The starting design was an antibody Fv that sat against the PA domain of human transferrin receptor protein 1, with loops from both chains touching the target.

Target sequence: SKAATVTGKLVHANFGTKKDFEDLYTPVNGSIVIVRAGKITFAEKVANAESLNAIGVLIYMDQTKFPIVNAELSFFGHAHLGTGDPYTPGF

Starting design: VH: QVQLQESGPGLVKPSQTLSLTCSFSGFSLNTPFLEVGWIRQPSGKGLEWLAYIDKNDNKFYNPSLKSRLTISKDTSKNQVSLKITSVTAADTAVYFCARNNLGVIDYWGQGTLVTVSS VL: DIQMTQSTSSLSASVGDRVTITCRASQRGNGLLAWYQQKPGKAVKLLIYYIDNLYSGVPSRFSGSGSGTDYTLTISSLQQEDFATYFCQQEYDNTDTFGQGTKLEIK

This is the structural model for those sequences.
């Protein structure tokens, strides 16, 4: 059987600080938010995105050749990847 | 290393269906957030995105062309295919296979020219 | 849909020049803006992703900037191999749109 499919819009929110989210022109509710590592902790980035009702957060390292393959992923609530394949953990 | 290679008919007559195949290596479409798809460029013109397909068989089409496009995949063969129905001279272009990685096209094929001519 | 406009279709410059290429979106996007380089007979190359991130292997003379609707690609000191066509692209609401390209030619 198939887990619930995550079909969300992508929004890049820089470092994921409260200021970065305040500067967005695109609502993050229902979106997967992409943020770069640095400036604040992973937990702070996740908390800021969750407070705006994002469905997940992808955190990528600057200067990586494949930034999205090496990203750390957090989901909120009942959201899941569509195939059931987990990302390789990076925490 | 990631590679994408297009295969197409070269010449297609008006009103026929154009069929293209992309064979890729160095990654699998079973990877989350990857999409493979098609972009075209008429001679001396800009680029026009056509379609993407992801691991869950979600299909995304350019809205202005959606009624004429069908994208499909064969994950076991690392292939993605596109059909364009009812072609006209306006469909003459170089067709590129491309990989979309979380909103970014990180790899492109070399392109294959398709000419629509009587 | 977001329409992307590159108002300059061609630009002449000399080796060593600082070059700026602009791109304007028809409405505010979501930060998924990229720049590509196209040379005849070569595969298209990613240069800059998410507005200002330099892709691995791209020379540091390339940089991106912008926000809202206005974006730029800058080449700080033009090299012989940089003569090419440059285009911007943005993904918005699962739709990709491209600028029409800016051809950079030898002056």
């Amino acid at each position: 059987s198939k887990a619930a499919t995550v079909t969300g819009k992508l929004v890049h929110a820089n470092f994921g600080t409260k200021k970065d989210f305040e500067d967005l022109y695109t609502p993050v509710n229902g979106s997967i938010v992409i943020v770069r590592a640095g400036k604040i902790t992973f937990a702070e980035k996740v908390a800021n995105a969750e407070s705006l009702n994002a469905i997940g957060v992808l955190i990528y390292m600057d200067q990586t050749k494949f930034p999205i393959v090496n990203a750390e992923l957090s989901f909120f609530g009942h959201a899941h990847l569509g195939t059931g394949d987990p990302y390789t953990p990076g925490f | 290393q990631v590679q994408l290679q297009e295969s197409g008919p070269g010449l297609v007559k008006p009103s026929q269906t154009l069929s293209l195949t992309c064979s890729f290596s160095g990654f699998s479409l079973n990877t989350p957030f990857l999409e493979v798809g098609w972009i075209r460029q008429p001679s001396g013109k800009g680029l026009e995105w056509l379609a993407y397909i992801d691991k869950n068989d979600n299909k995304f089409y350019n809205p202005s062309l959606k009624s004429r496009l069908t994208i499909s995949k064969d994950t076991s063969k690392n292939q993605v295919s596109l059909k364009i129905t009812s072609v006209t001279a306006a469909d003459t272009a170089v067709y590129f296979c491309a990989r979309n990685n979380l909103g970014v096209i990180d790899y492109w094929g070399q392109g294959t020219l398709v000419t629509v001519s009587s | 849909d977001i329409q992307m406009t590159q108002s300059t279709s061609s630009l002449s410059a000399s080796v060593g020049d600082r070059v700026t290429i602009t791109c304007r979106a028809s409405q505010r996007g979501n930060g998924l803006l990229a720049w590509y380089q196209q040379k005849p007979g070569k595969a298209v190359k990613l240069l800059i992703y998410y507005i200002d991130n330099l892709y691995s292997g791209v020379p540091s003379r390339f940089s991106g900037s912008g926000s809202g609707t206005d974006y730029t690609l800058t080449i700080s000191s033009l090299q012989q191999e940089d003569f090419a066509t440059y285009f911007c692209q943005q993904e918005y609401d699962n739709t990709d749109t491209f600028g029409q390209g800016t051809k950079l030619e030898i002056k």

All structures and binding effects described here were predicted by computation, not measured in a laboratory. Numbering runs sequentially along each chain. Binder residues are labelled heavy or light, and the rest belong to the target.

Heavy Leu102 lay on a hydrophobic patch formed by the target's Leu10, Ile34, Leu58 and Ile68, with heavy Phe33 nearby. Light Tyr50 covered His12, Ile34 and Tyr60, while the CDR-L1 backbone hydrogen-bonded to His12 and Thr26. Salt bridges joined light Asp52 to Arg36 and light Asp93 to Lys9.

The first variant put methionine in place of heavy Phe33 (CDR-H1), which touched Leu58 and Leu81, and serine in place of light Asn30 (CDR-L1), which touched Val11 and Thr26 and bonded to the backbones of Leu10 and His12. Predicted binding was preserved, and the starting design remained the working design. In a shifted pose, the methionine met Ile68 and Phe75, and the serine kept only the His12 bond. New contacts may have offset those lost.

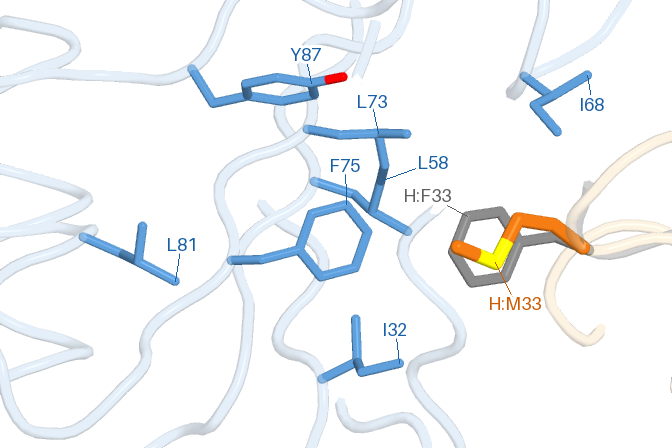
Methionine in place of heavy Phe33, with the old side chain gray, the new one orange, and target residues including Leu58, Ile68, Phe75 and Leu81 blue. Each close-up shows one of several predicted models, with close polar atoms joined by dashes; the text follows the consensus of the predictions, so the two can differ.

The next variant had lysine in place of light Arg28 (CDR-L1), which rested on Tyr25, and glutamine in place of light Asp52 (CDR-L2), the partner of Arg36. The computed verdict was a large loss, and both edits were dropped. No reliable pose emerged. Losing the salt bridge was a plausible cause, but the edits were not separated.

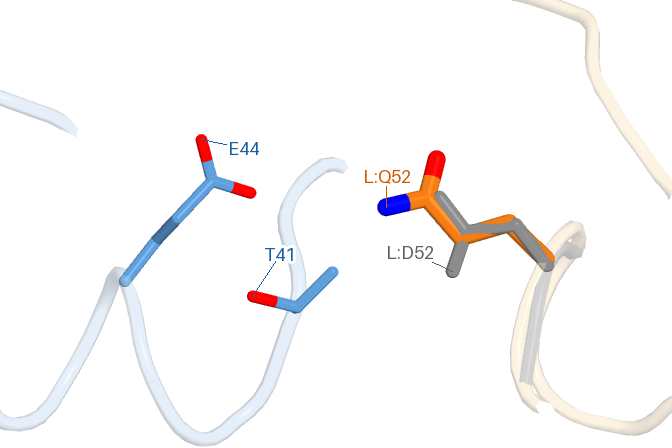
Glutamine in place of light Asp52, with the old binder laid onto the new pose beside target Thr41 and Glu44.

Threonine in place of heavy Ser28 (CDR-H1), which had no stable contact, came with leucine in place of heavy Asn101 (CDR-H3), which touched Ile68. For predicted binding the pair was beneficial, and it entered the working design. The threonine made no lasting contact either, but the leucine met Phe66 and Phe91, and heavy Val104 also reached Phe66. A nonpolar side chain probably suited these aromatic rings, though neither edit was tested alone.

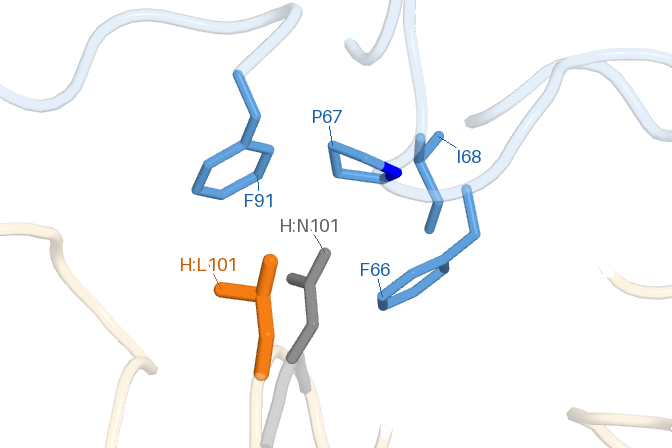
Leucine in place of heavy Asn101, with target Phe66, Pro67, Ile68 and Phe91.

Tyrosine was then tried in place of heavy Leu101, which lay against Phe66 and Phe91. Relative to the working design, it was expected to bind about the same, so leucine stayed. The tyrosine touched Phe66 and Pro67 and hydrogen-bonded to Tyr87, apparently an even trade for Phe91.

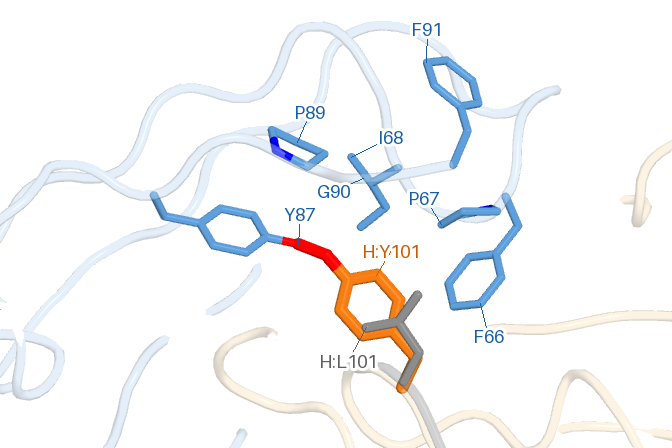
Tyrosine in place of heavy Leu101, with target Phe66, Pro67, Tyr87 and Phe91.

The same tyrosine in place of heavy Leu101 was paired with histidine in place of light Asn53 (CDR-L2), then hydrogen-bonded to Arg36 and Tyr60. Built into the working design, these edits loosened modelled binding and were set aside. The pose moved, taking the tyrosine to Val69, Asn70 and Ala71, while the histidine bonded to Tyr60 and Gln63. Since tyrosine alone had been neutral, the histidine or the combination was the likely cause, perhaps by drawing CDR-H3 off Phe66.

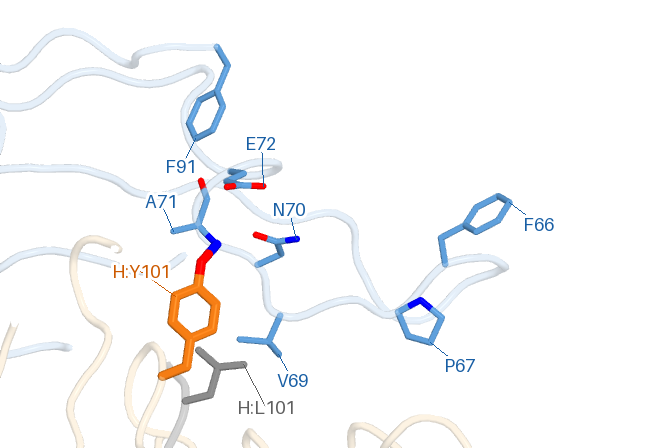
Tyrosine in place of heavy Leu101, with target Phe66, Val69, Asn70 and Ala71.

Another variant put isoleucine in place of both heavy Phe33, then touching Leu10, Ile32 and Leu81, and light Tyr49, a framework residue against Phe66. Predicted binding was diminished, and both aromatics stayed. Light Ile49 still reached Phe66, but the binder shifted, and heavy Ile33 moved to Ile68 and the stretch from Gly84 to Pro86. The smaller, branched side chains may have supported the original seating less well.

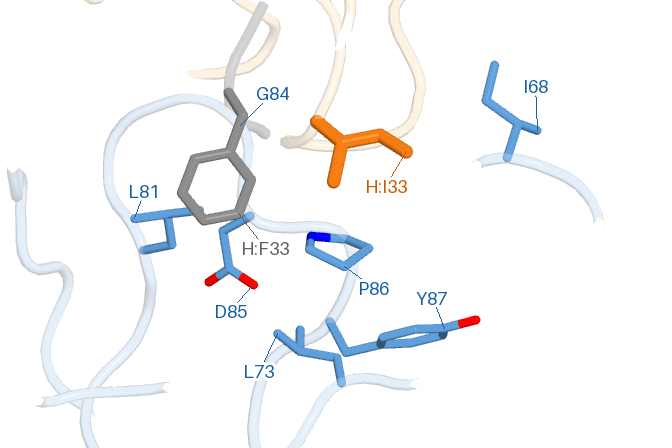
Isoleucine in place of heavy Phe33, with target Ile68, Gly84, Asp85 and Pro86.

Lysine in place of light Arg28, which touched Tyr25 and bonded to the Asp23 backbone, was combined with isoleucine in place of light Tyr50 (CDR-L2), which spanned His12, Ile34, Tyr60 and Ile68. The computed verdict was a loss, and neither was kept. In an altered pose, the lysine bonded to Tyr25 and the isoleucine reached only His12 and Tyr60. Reduced cover of the hydrophobic patch could explain this, although the lysine had now appeared in two losing variants.

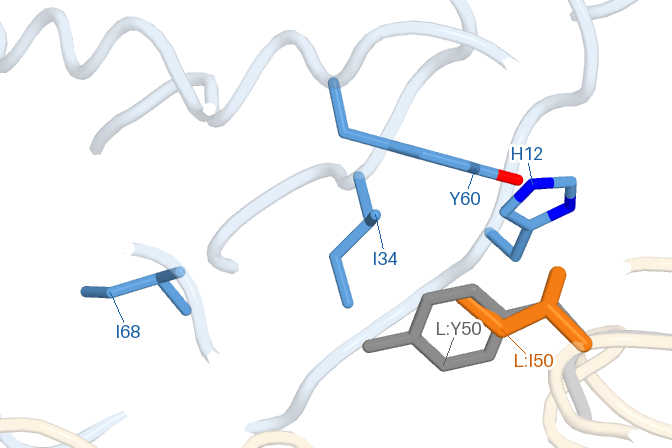
Isoleucine in place of light Tyr50, with target His12, Ile34, Tyr60 and Ile68.

Leucine went in place of heavy Lys55 (CDR-H2), which had initially bonded to Thr83 but by now had no consistent partner. For predicted binding the edit was slightly beneficial, and it was carried forward. The leucine found no partner either. Heavy Leu101 gained Pro67, but the contacts offered no direct explanation.

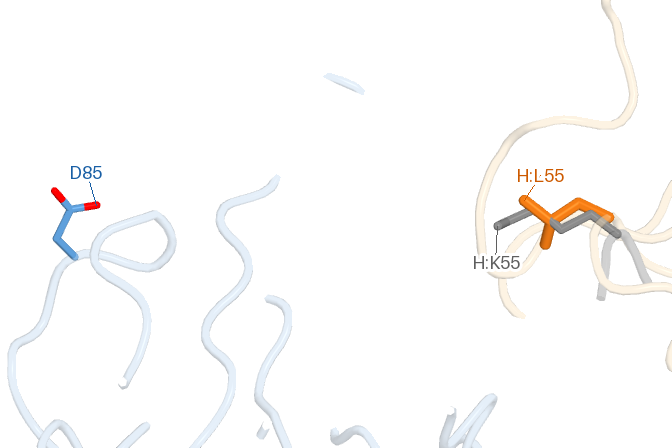
Leucine in place of heavy Lys55, with target Asp85.

Next came threonine in place of light Asn30, still contacting Leu10, Val11, His12 and Thr26, and leucine in place of light Asn53, which bonded to Arg36 and Tyr60 and touched Gln63. This variant was expected to bind better than the working design, and replaced it. The threonine retained Val11 and the backbone bond to His12, while the leucine leaned on Tyr60. Side-chain hydrogen bonds were lost at both sites, suggesting that they had barely repaid the cost of shedding water.

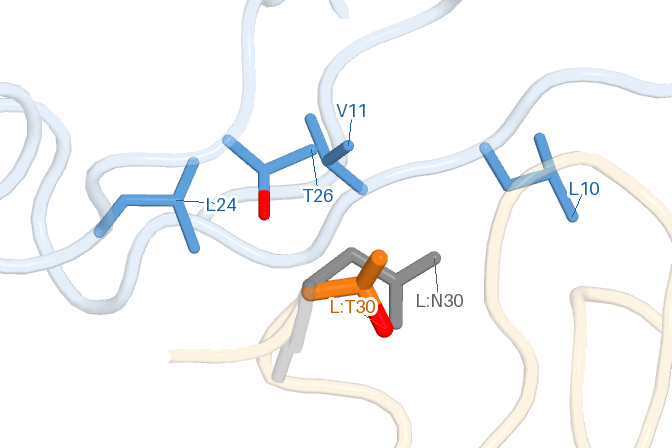
Threonine in place of light Asn30, with target Leu10, Val11, Leu24 and Thr26.

Glutamine was tried in place of light Leu53, the neighbour of Tyr60. Introduced into the working design, it preserved modelled binding and was not adopted. It hydrogen-bonded to Tyr60, while light Asp52 lost its salt bridge to Arg36. The site seemed to accept either polar or nonpolar contact, and gains elsewhere may have made up for the bridge.

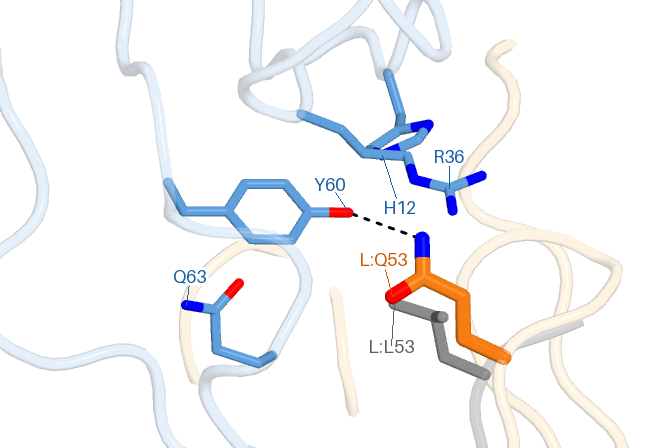
Glutamine in place of light Leu53, with target His12, Arg36, Tyr60 and Gln63.

Asparagine was put back in place of light Thr30, which touched Val11 and bonded to His12. Predicted binding was diminished, so threonine stayed. The bond to the Leu10 backbone returned, but heavy Leu102 lost Ile68, light Gly29 lost Thr26, and light Tyr50 lost Tyr60. This single edit isolated a preference for threonine, whose branched side chain may have held the loop in a better shape.

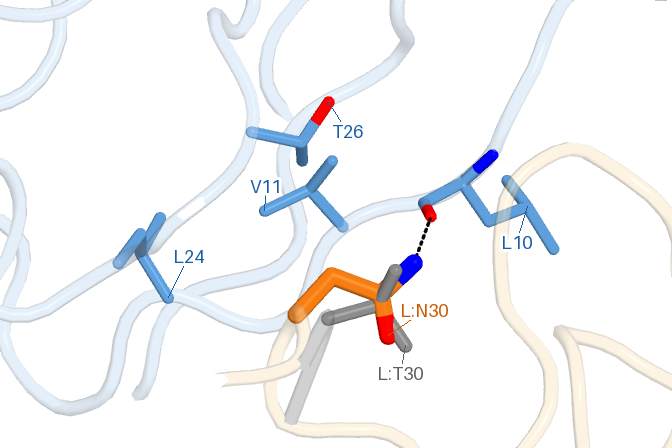
Asparagine in place of light Thr30, with target Leu10, Val11, Leu24 and Thr26.

Asparagine was then placed at two positions, in place of light Thr30 again and of light Gly31, which only grazed His12 and Leu24. The computed verdict was a loss, leaving the working design unchanged. Light Asn30 regained its Leu10 bond and light Asn31 bonded to the His12 backbone, but heavy Leu102 left Ile34 and Ile68. Removing the threonine could have been enough to explain the result.

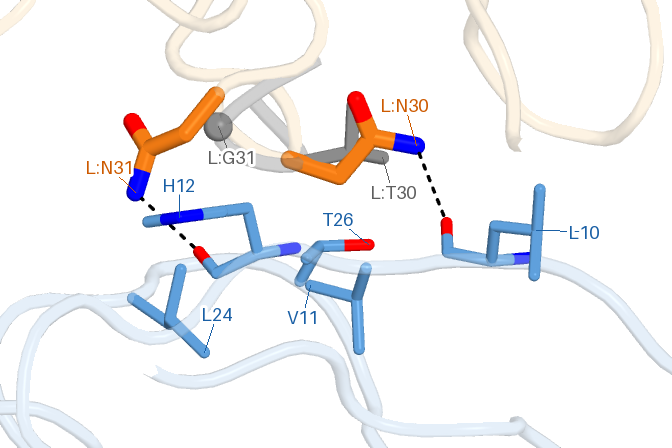
Asparagine in place of both light Thr30 and light Gly31, with target Leu10, Val11, His12 and Leu24.

Tryptophan went in place of light Gly31, at the edge of His12 and Leu24. For predicted binding it was detrimental, and it was discarded. Its ring touched His12, Asn14 and Leu24, while heavy Leu102 lost Ile34. The added bulk may have disturbed the fit over the hydrophobic patch.

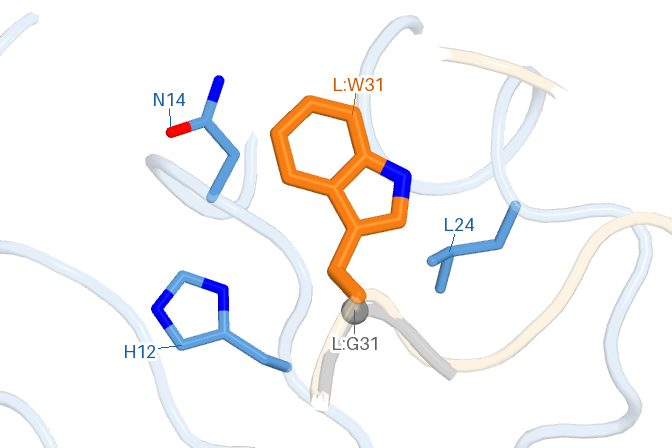
Tryptophan in place of light Gly31, with target His12, Asn14 and Leu24.

Tyrosine in place of heavy Leu101, which touched Phe66, Pro67 and Phe91, was combined with asparagine in place of light Gly31, beside His12 and Leu24. Relative to the working design, the variant was expected to bind better, and both edits were kept. The tyrosine lay on Phe66 and Pro67, the asparagine bonded to the His12 backbone, and heavy Leu102 regained Leu58. The added bond may have paid off with light Thr30 present, but neither edit was tested alone in this background.

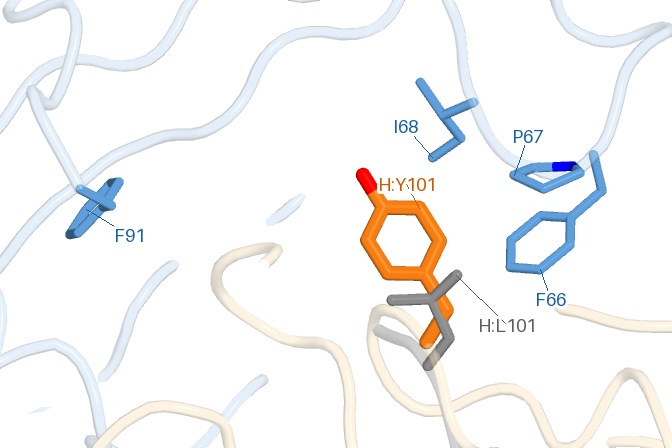
Tyrosine in place of heavy Leu101, with target Phe66, Pro67, Ile68 and Phe91.

That variant was the best overall, with a confidently modelled interface and far better predicted binding than the start. It carried heavy Thr28, heavy Leu55, heavy Tyr101, light Thr30, light Asn31 and light Leu53.

Final design: VH: QVQLQESGPGLVKPSQTLSLTCSFSGFTLNTPFLEVGWIRQPSGKGLEWLAYIDLNDNKFYNPSLKSRLTISKDTSKNQVSLKITSVTAADTAVYFCARNYLGVIDYWGQGTLVTVSS VL: DIQMTQSTSSLSASVGDRVTITCRASQRGTNLLAWYQQKPGKAVKLLIYYIDLLYSGVPSRFSGSGSGTDYTLTISSLQQEDFATYFCQQEYDNTDTFGQGTKLEIK

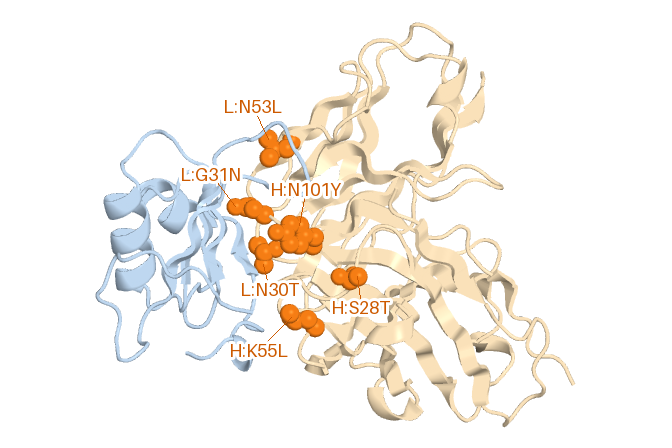
The whole final complex, with the target pale blue, the binder pale orange, and side chains that differ from the start as orange spheres.

The predictions favored hydrophobic cover of two target surfaces. Heavy Phe33, heavy Leu102 and light Tyr50 covered the strands bearing Leu10, Ile32, Ile34, Leu58 and Tyr60. Leucine or tyrosine at heavy 101 joined heavy Val104 and light Tyr49 around the loop residue Phe66. Beside Val11 and His12, the preference was for threonine at light 30, with a modest hydrogen-bonding asparagine at light 31 in the best combination. Light 53 accepted leucine or glutamine, and the best design kept light Arg28 against Tyr25 and acidic side chains at light 52 and light 93, facing Arg36 and Lys9.

The predictions disfavored tryptophan at light 31, a return to asparagine at light 30, and the paired edits that replaced interface aromatics with isoleucine, put histidine at light 53, or brought in lysine at light 28, especially alongside glutamine at light 52. Extra local contacts tended not to help when CDR-H3 lost part of its hydrophobic footing.